Side-chain swaps in a minibinder against an ArsR/SmtB family transcription factor

The target was a metalloregulator of the ArsR/SmtB family from Gammaproteobacteria, with this sequence, which may represent one domain: MTNKPSLFFKCLSDDTRLQCLMLLCNHESLCVCDLAAAINISQPKVSRHLAQLRSCGLVVDERRGQWVYYALNPLMPGWMSNIIAGLKPVFNKDPGFKQVALRAKCCKKLVDMG

The starting design was a minibinder of 66 residues: PIPEERREQIRQLTLEAILDAAENNAGDDDDDDDDDGSDAFQSLYFFYTIIAQNDELIEALAEAFA

The two are predicted to dock like this:
């Protein structure tokens, strides 16, 4: 039972990790490549941040064919999801994050025609 | 609806939780250094400023601290 605010804040104590989470709020799911391209960091770094978010119970991964997609954990405690939802409009108005979010939107639909 | 005294309590508990999280991350340092201001405390204090100004987030945390 990890329903402690200090553990929640510890998981979000990195700007890059926080941007990953906020992008997943704006999209139903994203793969590591989408997140890395949007934030402009290496995929191994994004993978480490996603693993930390998953271990905290904030995100889940889903396989879709050969790709692994990440999404917000639907079983997240309600107070955590409420805090994240409240942060969303603040981040979406931030000029720096707006650029990150725009890049994620452009990269999301690299549709695999195979 | 949360009384003013309880809202201030929640803000104080939130700040204490943030400070505790920053302290418990001692020794957890990133090897990256090109991110300006990617300090654990700086990121967490940003959270506090957002939460302290938002009654809905205060109410969410009141449930967590209950």
């Amino acid at each position: 039972m990890t329903n402690k605010p200090s553990l929640f804040f510890k998981c979000l104590s990195d700007d890059t990790r926080l941007q990953c989470l906020m992008l997943l709020c704006n999209h139903e799911s994203l793969c590591v490549c989408d997140l890395a391209a949007a934030i402009n960091i290496s995929q191994p770094k994004v993978s480490r941040h996603l693993a930390q978010l998953r271990s905290c119970g904030l995100v889940v991964d889903e396989r879709r064919g050969q790709w692994v997609y990440y999404a917000l954990n639907p079983l997240m405690p309600g107070w955590m999801s409420n805090i994240i939802a409240g942060l969303k409009p603040v981040f979406n108005k931030d000029p720096g994050f707006k650029q990150v979010a725009l890049r994620a939107k452009c990269c999301k639909k690299l549709v695999d025609m195979g | 609806p949360i009384p003013e005294e309880r809202r201030e309590q929640i803000r104080q508990l939130t700040l204490e939780a943030i400070l505790d999280a920053a302290e418990n991350n001692a020794g957890d340092d990133d090897d990256d250094d090109d991110d300006d201001g990617s300090d654990a405390f700086q990121s967490l204090y940003f959270f506090y400023t957002i939460i302290a100004q938002n009654d809905e987030l205060i109410e969410a945390l009141a449930e967590a601290f209950a």

All structures and effects on binding described here came from computation, and none was measured. In the starting model, the binder's three helices lay against a largely nonpolar surface formed by the target's Pro5, Phe9, Leu12, Leu18, Trp79, Ile83, Leu87, Val90 and Phe91. The target's Ser6, Lys10, Ser13 and Asp15 provided a polar border, and its Lys45 met an aspartate-rich loop of the binder. Every swap was made in the binder, and each variant was compared with the reference, meaning the best design up to that point.

1. Variant A40V with F65L, assessed against the target, gave a predicted loss in affinity. In the reference, the binder's Ala40 in helix 2 had rested against target Ser13, and its Phe65 in helix 3 against target Pro5. The variant could not be placed reliably, so its contacts were unknown. Valine adds a branch close to the backbone and leucine offers less surface than an aromatic ring, but neither swap could be blamed individually. Both were dropped.

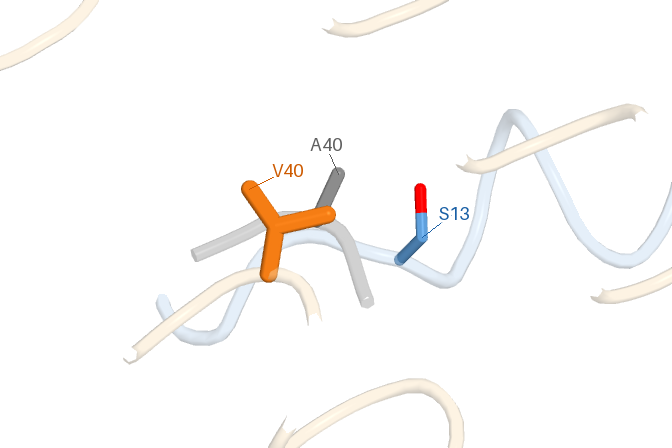
The A40V swap beside target Ser13, with the old side chain in gray, the new one in orange and target residues in blue, as in the other close-ups. Each close-up shows one of several predicted models, with close polar atoms joined by dashes; the discussion ignores those that don't recur across predictions.

2. In the presence of N25A, predicted binding appeared enhanced. The binder's Asn25, in helix 1, had leaned on target Lys10 and formed a hydrogen bond with target Ser13, whereas alanine only grazed them. Nearby, the binder's Asp20 and Ala21 came into contact with target Ser6, Asp20 through a hydrogen bond. Alanine favors a helix more than asparagine does, and this may have outweighed the loss of a polar contact. The variant became the reference.

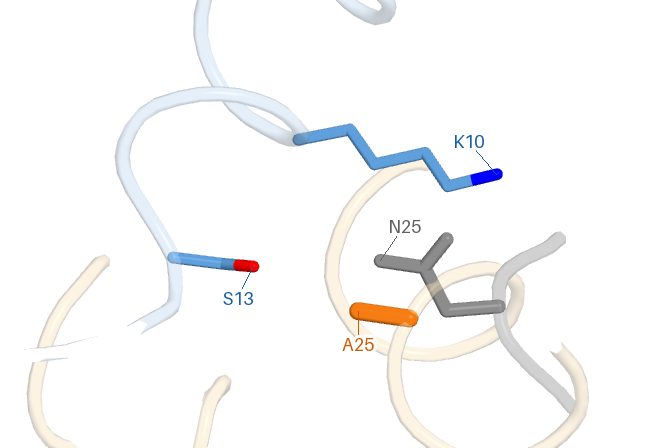
The N25A swap with target Lys10 and Ser13.

3. For I18T, the computed consequence was that binding worsened. The binder's Ile18, in helix 1, had lain against target Phe9, and threonine kept that contact. Threonine is also branched, but it is smaller and carries a hydroxyl, so it probably made a poorer partner for the nonpolar ring. A contact can persist while its chemistry deteriorates. Ile18 was retained.

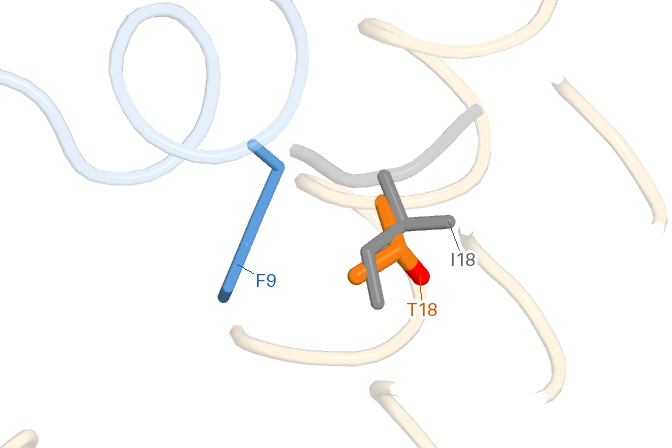
The I18T swap with target Phe9.

4. Variant D34L with I50R showed a large loss in predicted affinity. The binder's loop residue Asp34 had formed a salt bridge with target Lys45, and its Ile50, in helix 2, had nestled against target Leu87 and Val90. No dependable arrangement of the complex emerged for the variant. One swap removed a charge pair and the other brought a charge to a hydrophobic patch. The latter would be expected to cost more, although the two were not separated, and neither was kept.

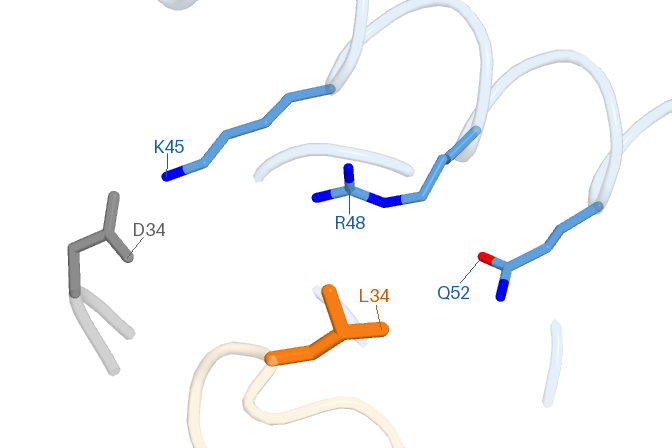
The D34L swap, with the variant laid onto the earlier design's pose, near target Lys45, Arg48 and Gln52.

5. With P1G, modelled binding appeared essentially unaffected. Neither proline nor glycine at the binder's N terminus made lasting contact with the target. Elsewhere, the model lost the contact of binder Ala21 with target Ser6, the hydrogen bond from binder Asp20 to that serine, and the salt bridge between binder Asp34 and target Lys45. That these could vanish with little effect suggested that they contributed little. The reference was unchanged.

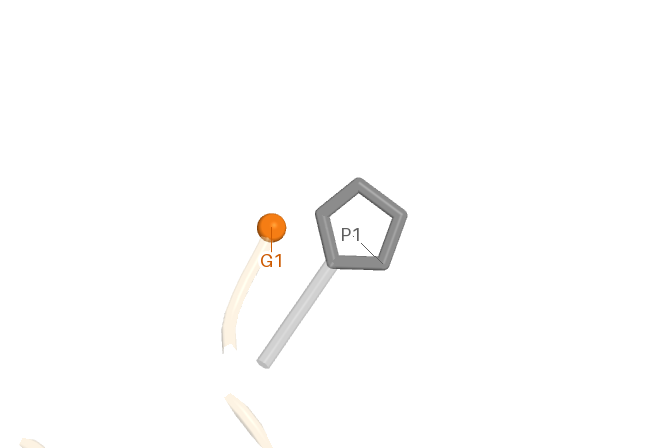
The P1G swap, with no target residue close enough to be drawn.

6. When the swap was A25G, predicted binding weakened. Like the alanine it replaced, glycine in the binder's helix 1 only brushed target Lys10 and Ser13, while the binder's Asp20 and Ala21 drew away from target Ser6. Glycine makes a backbone more flexible. Since alanine had now outperformed both a larger and a smaller residue, helix stability seemed a better explanation than size alone. Ala25 stayed.

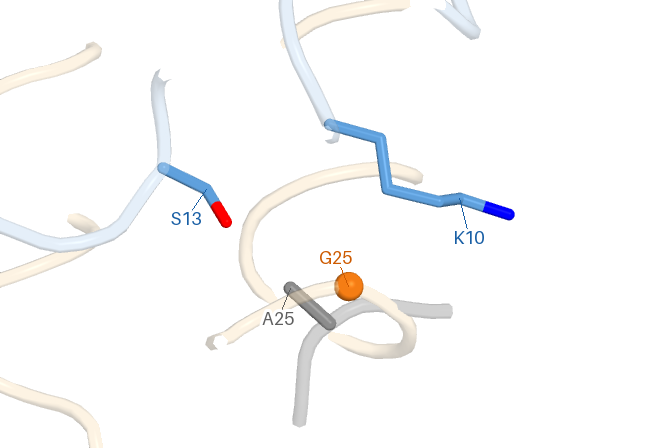
The A25G swap with target Lys10 and Ser13.

7. Variant L44T with A60I registered a loss in computed affinity. The binder's Leu44, in helix 2, had covered target Phe9 and Ser13, but threonine lost the ring and scarcely reached the serine. In helix 3, Ile60 kept the alanine's contact with target Trp79 and extended to target Asn82. The binder's Asp39 also came close to the like-charged target Asp15. Poorer coverage of Phe9 was a plausible cause, though the pairing left this uncertain. Both swaps were discarded.

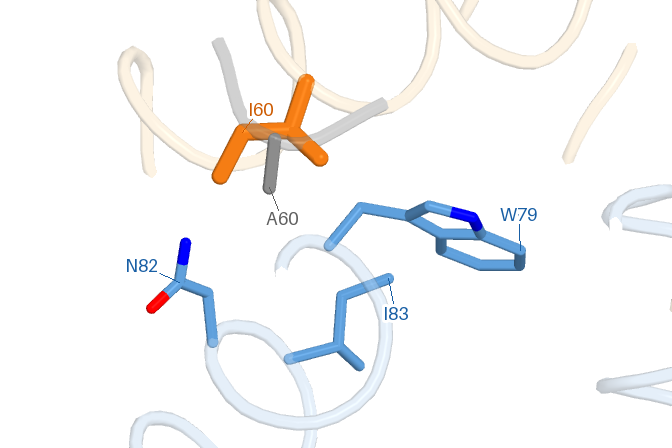
The A60I swap with target Trp79, Asn82 and Ile83.

8. In the presence of L61M, binding was predicted to be stronger. The binder's Leu61, in helix 3, had touched target Trp79 and Ile83, and methionine kept both while also reaching target Phe9. Its long, flexible side chain probably suited the space between these nonpolar residues. The binder's Ala60 and Glu63 gained contacts with target Ile83 and Trp79, respectively, and the loop's salt bridge to target Lys45 disappeared. This variant became the reference.

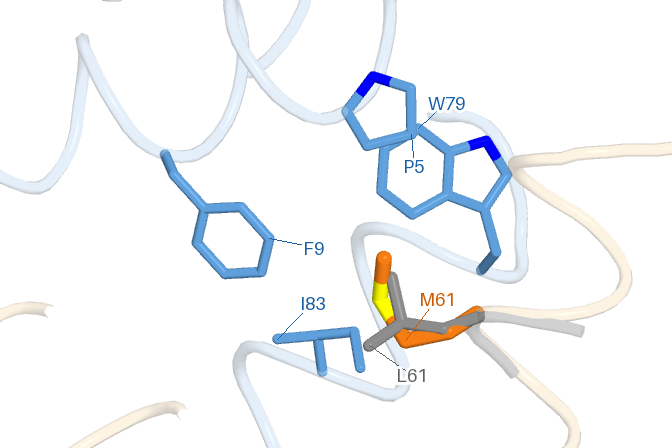
The L61M swap with target Pro5, Phe9, Trp79 and Ile83.

9. The modelled consequence of A21V was that binding worsened greatly. The binder's Ala21, in helix 1, had sat against target Phe9 and Lys10, with a backbone hydrogen bond to target Ser6. Valine touched all of these residues but lost the hydrogen bond, and the binder's Ala17 and Asp20 lost theirs to Ser6 as well. The branched side chain probably held the helix away from a surface that alanine let it approach closely. A new salt bridge from binder Asp34 to target Arg48 did not compensate, and Ala21 was retained.

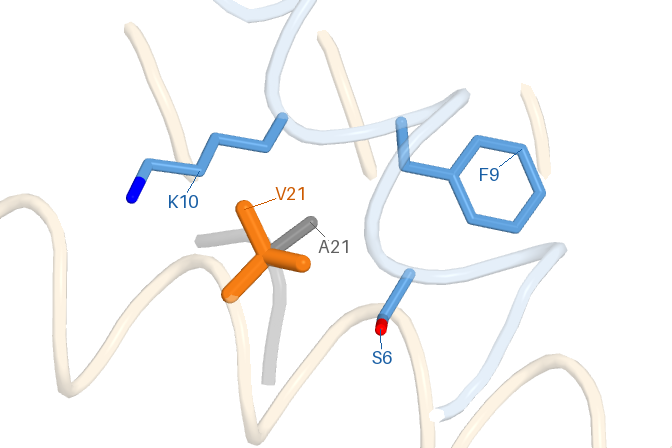
The A21V swap with target Ser6, Phe9 and Lys10.

10. Variant A25S with L44Y returned a predicted loss in affinity. Serine at binder position 25 remained at the fringe of target Lys10 and Ser13. Tyr44 formed a hydrogen bond with target Ser13 but gave up the leucine's contact with target Phe9, and the salt bridge between binder Asp28 and target Lys10 was lost. The binder's Phe46 and Phe47 gained nonpolar contacts. Either serine's weaker helix preference or a poor fit of the tyrosine could have explained the result. Neither swap was carried forward.

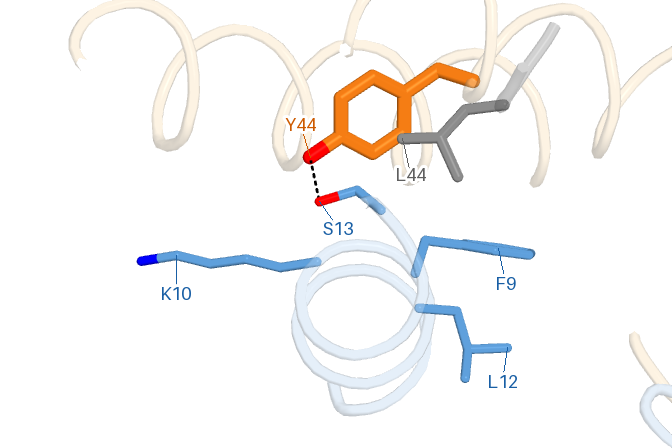
The L44Y swap with target Phe9, Lys10, Leu12 and Ser13.

11. With T14D and A17M present, predicted binding appeared greatly diminished. Both positions lay in the binder's helix 1, where Thr14 had touched target Phe9 and Ala17 had fitted against target Pro5, Ser6 and Phe9. The variant's position on the target could not be established. Aspartate would put a charge beside a nonpolar ring, and methionine would demand room where a methyl group had sufficed. Either could have disrupted the interface, and both were rejected.

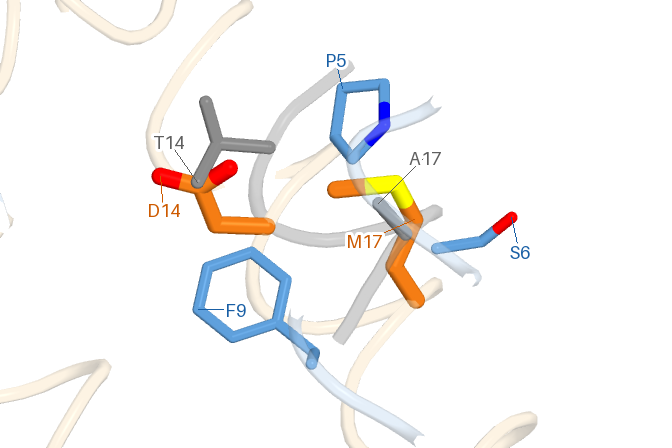
The A17M and T14D swaps with target Pro5, Ser6 and Phe9.

12. For A64K, the prediction was that binding fell sharply. The binder's Ala64, in helix 3, had rested on target Trp79. Lysine kept this contact, reached target Pro5 and formed hydrogen bonds with target Asn3. However, the binder lost Ile51's contact with target Ile83, Asp28's salt bridge to target Lys10 and Ala17's backbone hydrogen bond to target Ser6. Accommodating the long, charged side chain may have shifted the binder, buying contacts at the edge at the expense of the overall fit. Ala64 stayed.

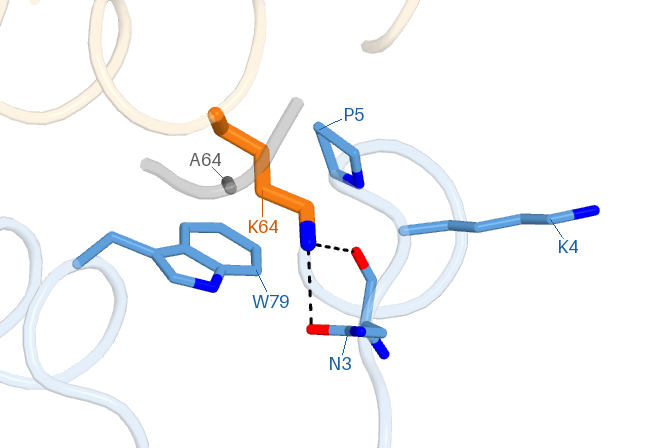
The A64K swap with target Asn3, Lys4, Pro5 and Trp79.

13. Variant N24D with F47I produced a gain in computed affinity. In the binder's helix 1, Asp24 kept the asparagine's contact with target Lys10 and added a salt bridge to it. In helix 2, Phe47 had touched target Leu18, Leu87 and Phe91. Isoleucine gave up Phe91, which the binder's Phe46 picked up, and gained target Phe9 and Leu12, while some binder contacts with target Ser6 lapsed. Complementary charge and a better nonpolar fit were both reasonable explanations, and credit could not be divided. Both swaps entered the reference.

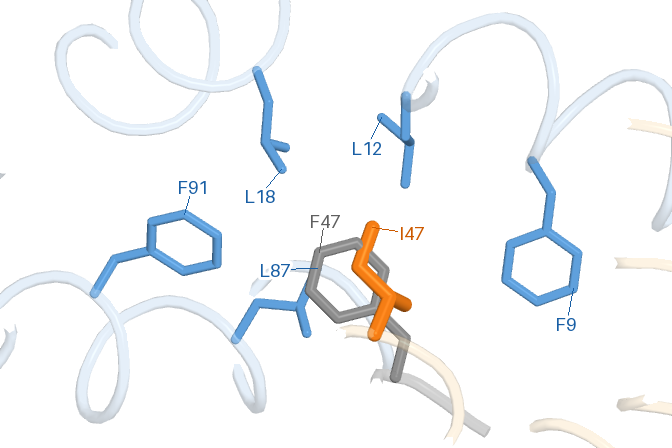
The F47I swap with target Phe9, Leu12, Leu18, Leu87 and Phe91.

14. In the presence of L44Y alone, modelled binding appeared much weaker. The binder's Leu44 had engaged target Phe9, Leu12 and Ser13, whereas tyrosine made only a glancing contact with the serine. The salt bridge from binder Asp24 to target Lys10 also broke. Here the effect belonged to a single swap, and the rigid ring apparently could not occupy leucine's place. Every replacement tried at this position had lost contact with Phe9, and Leu44 was kept.

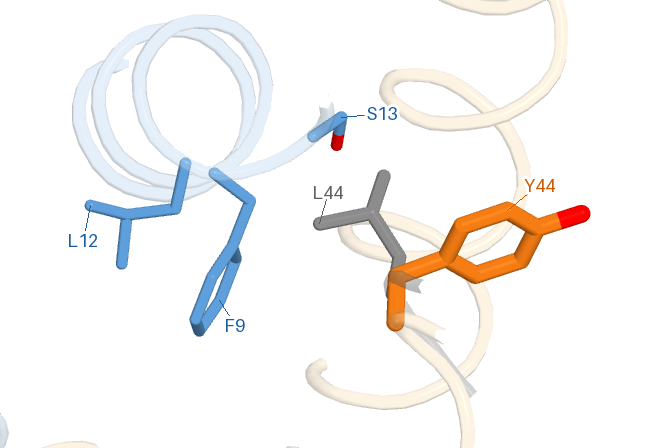
The L44Y swap with target Phe9, Leu12 and Ser13.

15. Under the pair D39R and A40I, predicted binding improved. The binder's Asp39, in helix 2, had made no persistent contact, but arginine formed a salt bridge with target Asp15. Ile40, like the alanine before it, only skimmed target Ser13. The contacts pointed to the charge reversal as the likelier source of the gain, although it was not tested alone. Tolerance of isoleucine also hinted that branching at position 40 had not been the main trouble in variant 1. Both swaps were carried into the reference.

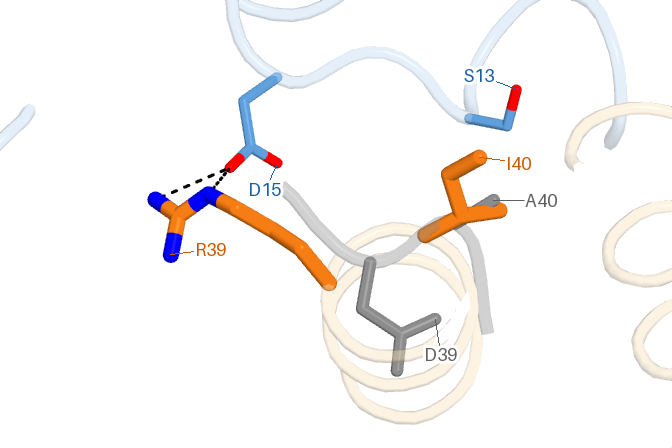
The D39R and A40I swaps with target Ser13 and Asp15.

16. Variant T14L with R39H showed a loss in modelled affinity. The binder's Leu14 touched target Phe9 as threonine had, but the neighboring Ala17 lost its contact with that ring. Histidine, shorter than arginine and mostly uncharged at neutral pH, lay at the limit of contact with target Asp15 and formed no salt bridge. The result was consistent with a useful charge pair at position 39, though crowding by leucine may have contributed. The reference stood.

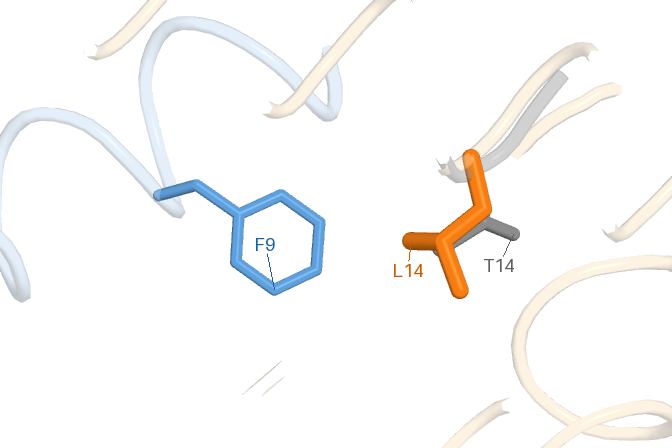
The T14L swap with target Phe9.

17. With I50T, computed binding appeared diminished. The binder's Ile50 had spanned target Leu87 and Val90, and threonine reached only the leucine. The binder's Ser43 also lost its hydrogen bond to target Asp15, while coming against target Ser13. As at position 18, a smaller and more polar side chain probably covered a hydrophobic surface less well, a reading that also fitted the arginine of variant 4. Ile50 was retained.

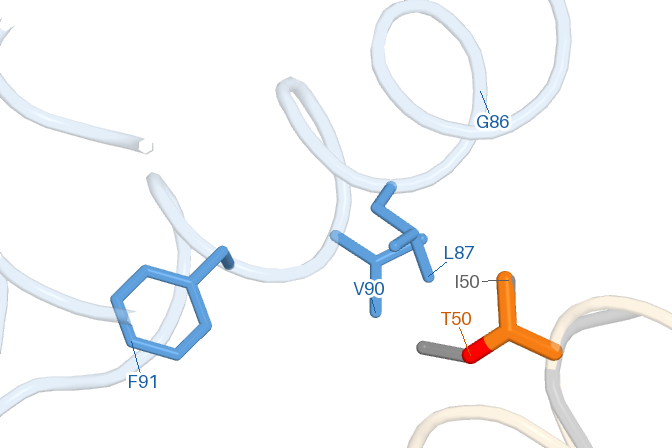
The I50T swap with target Gly86, Leu87, Val90 and Phe91.

18. In the case of D20E, predicted binding held about level. The binder's Asp20, in helix 1, had only just reached target Ser6, and the longer glutamate lay against it more fully. Meanwhile, the backbone hydrogen bond from binder Ala21 to that serine was lost. These small changes may have offset each other or simply mattered little. The swap was not adopted.

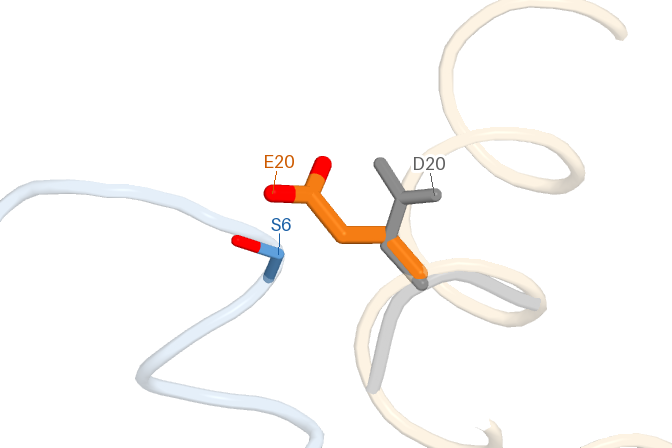
The D20E swap with target Ser6.

19. Variant D28E with E56N gave essentially no change in predicted affinity. At the end of the binder's helix 1, Glu28 preserved the aspartate's salt bridge with target Lys10, whose flexible side chain could presumably meet either acid. Position 56, in the binder's helix 3, stayed clear of the target as either glutamate or asparagine. The reference remained as it was.

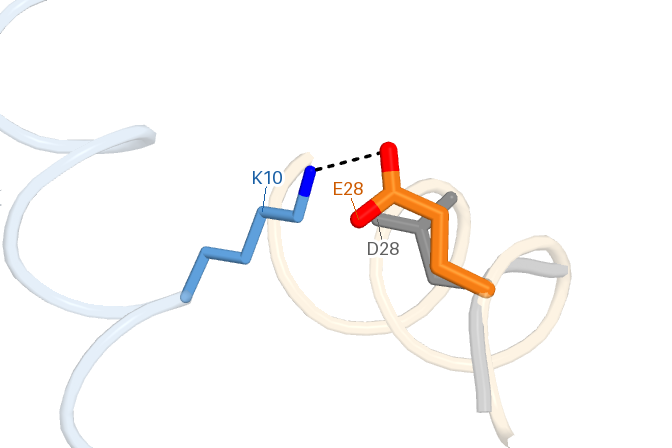
The D28E swap with target Lys10.

The best design overall was variant 15, which carried N24D, N25A, D39R, A40I, F47I and L61M and was predicted to bind far better than the starting design. Its interface was modelled with confidence, and its sequence was: PIPEERREQIRQLTLEAILDAAEDAAGDDDDDDDDDGSRIFQSLYFIYTIIAQNDELIEAMAEAFA

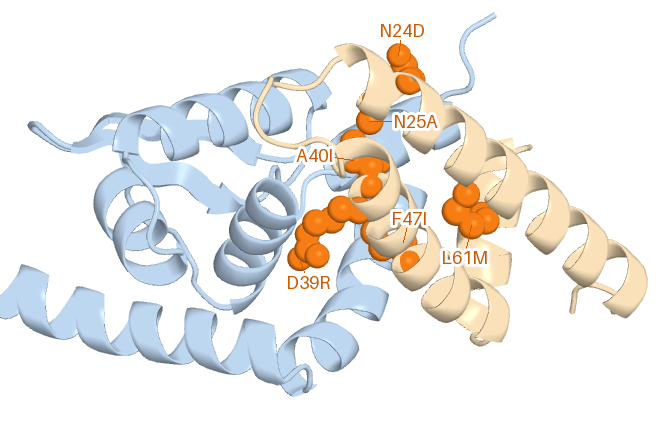
The whole final complex, with the target in pale blue, the binder in pale orange and the side chains that differ from the start as orange spheres.

Taken together, the predictions favored a close nonpolar fit around target Phe9, supplied by all three binder helices through Thr14, Ala17, Ile18, Ala21, Leu44, Ile47, Ile51 and Met61. Within this group, they preferred isoleucine to threonine at 18, leucine to tyrosine at 44, and methionine to leucine at 61, where the side chain also met target Trp79 and Ile83. The binder's Phe46, Ile47 and Ile50 covered the adjoining patch of target Leu87, Val90 and Phe91, with position 50 needing a hydrophobic side chain. Alanine was favored at binder positions 21 and 64, where space seemed limited, and at 25, probably for the sake of the helix.

At the border, the predictions favored complementary charges, with acids at binder positions 24 and 28 facing target Lys10 and arginine at 39 facing target Asp15, although none of these was tested in isolation. They argued against polar or charged groups on the hydrophobic patches, bulk at the close approaches, glycine at position 25, and new peripheral hydrogen bonds gained at the cost of the central fit.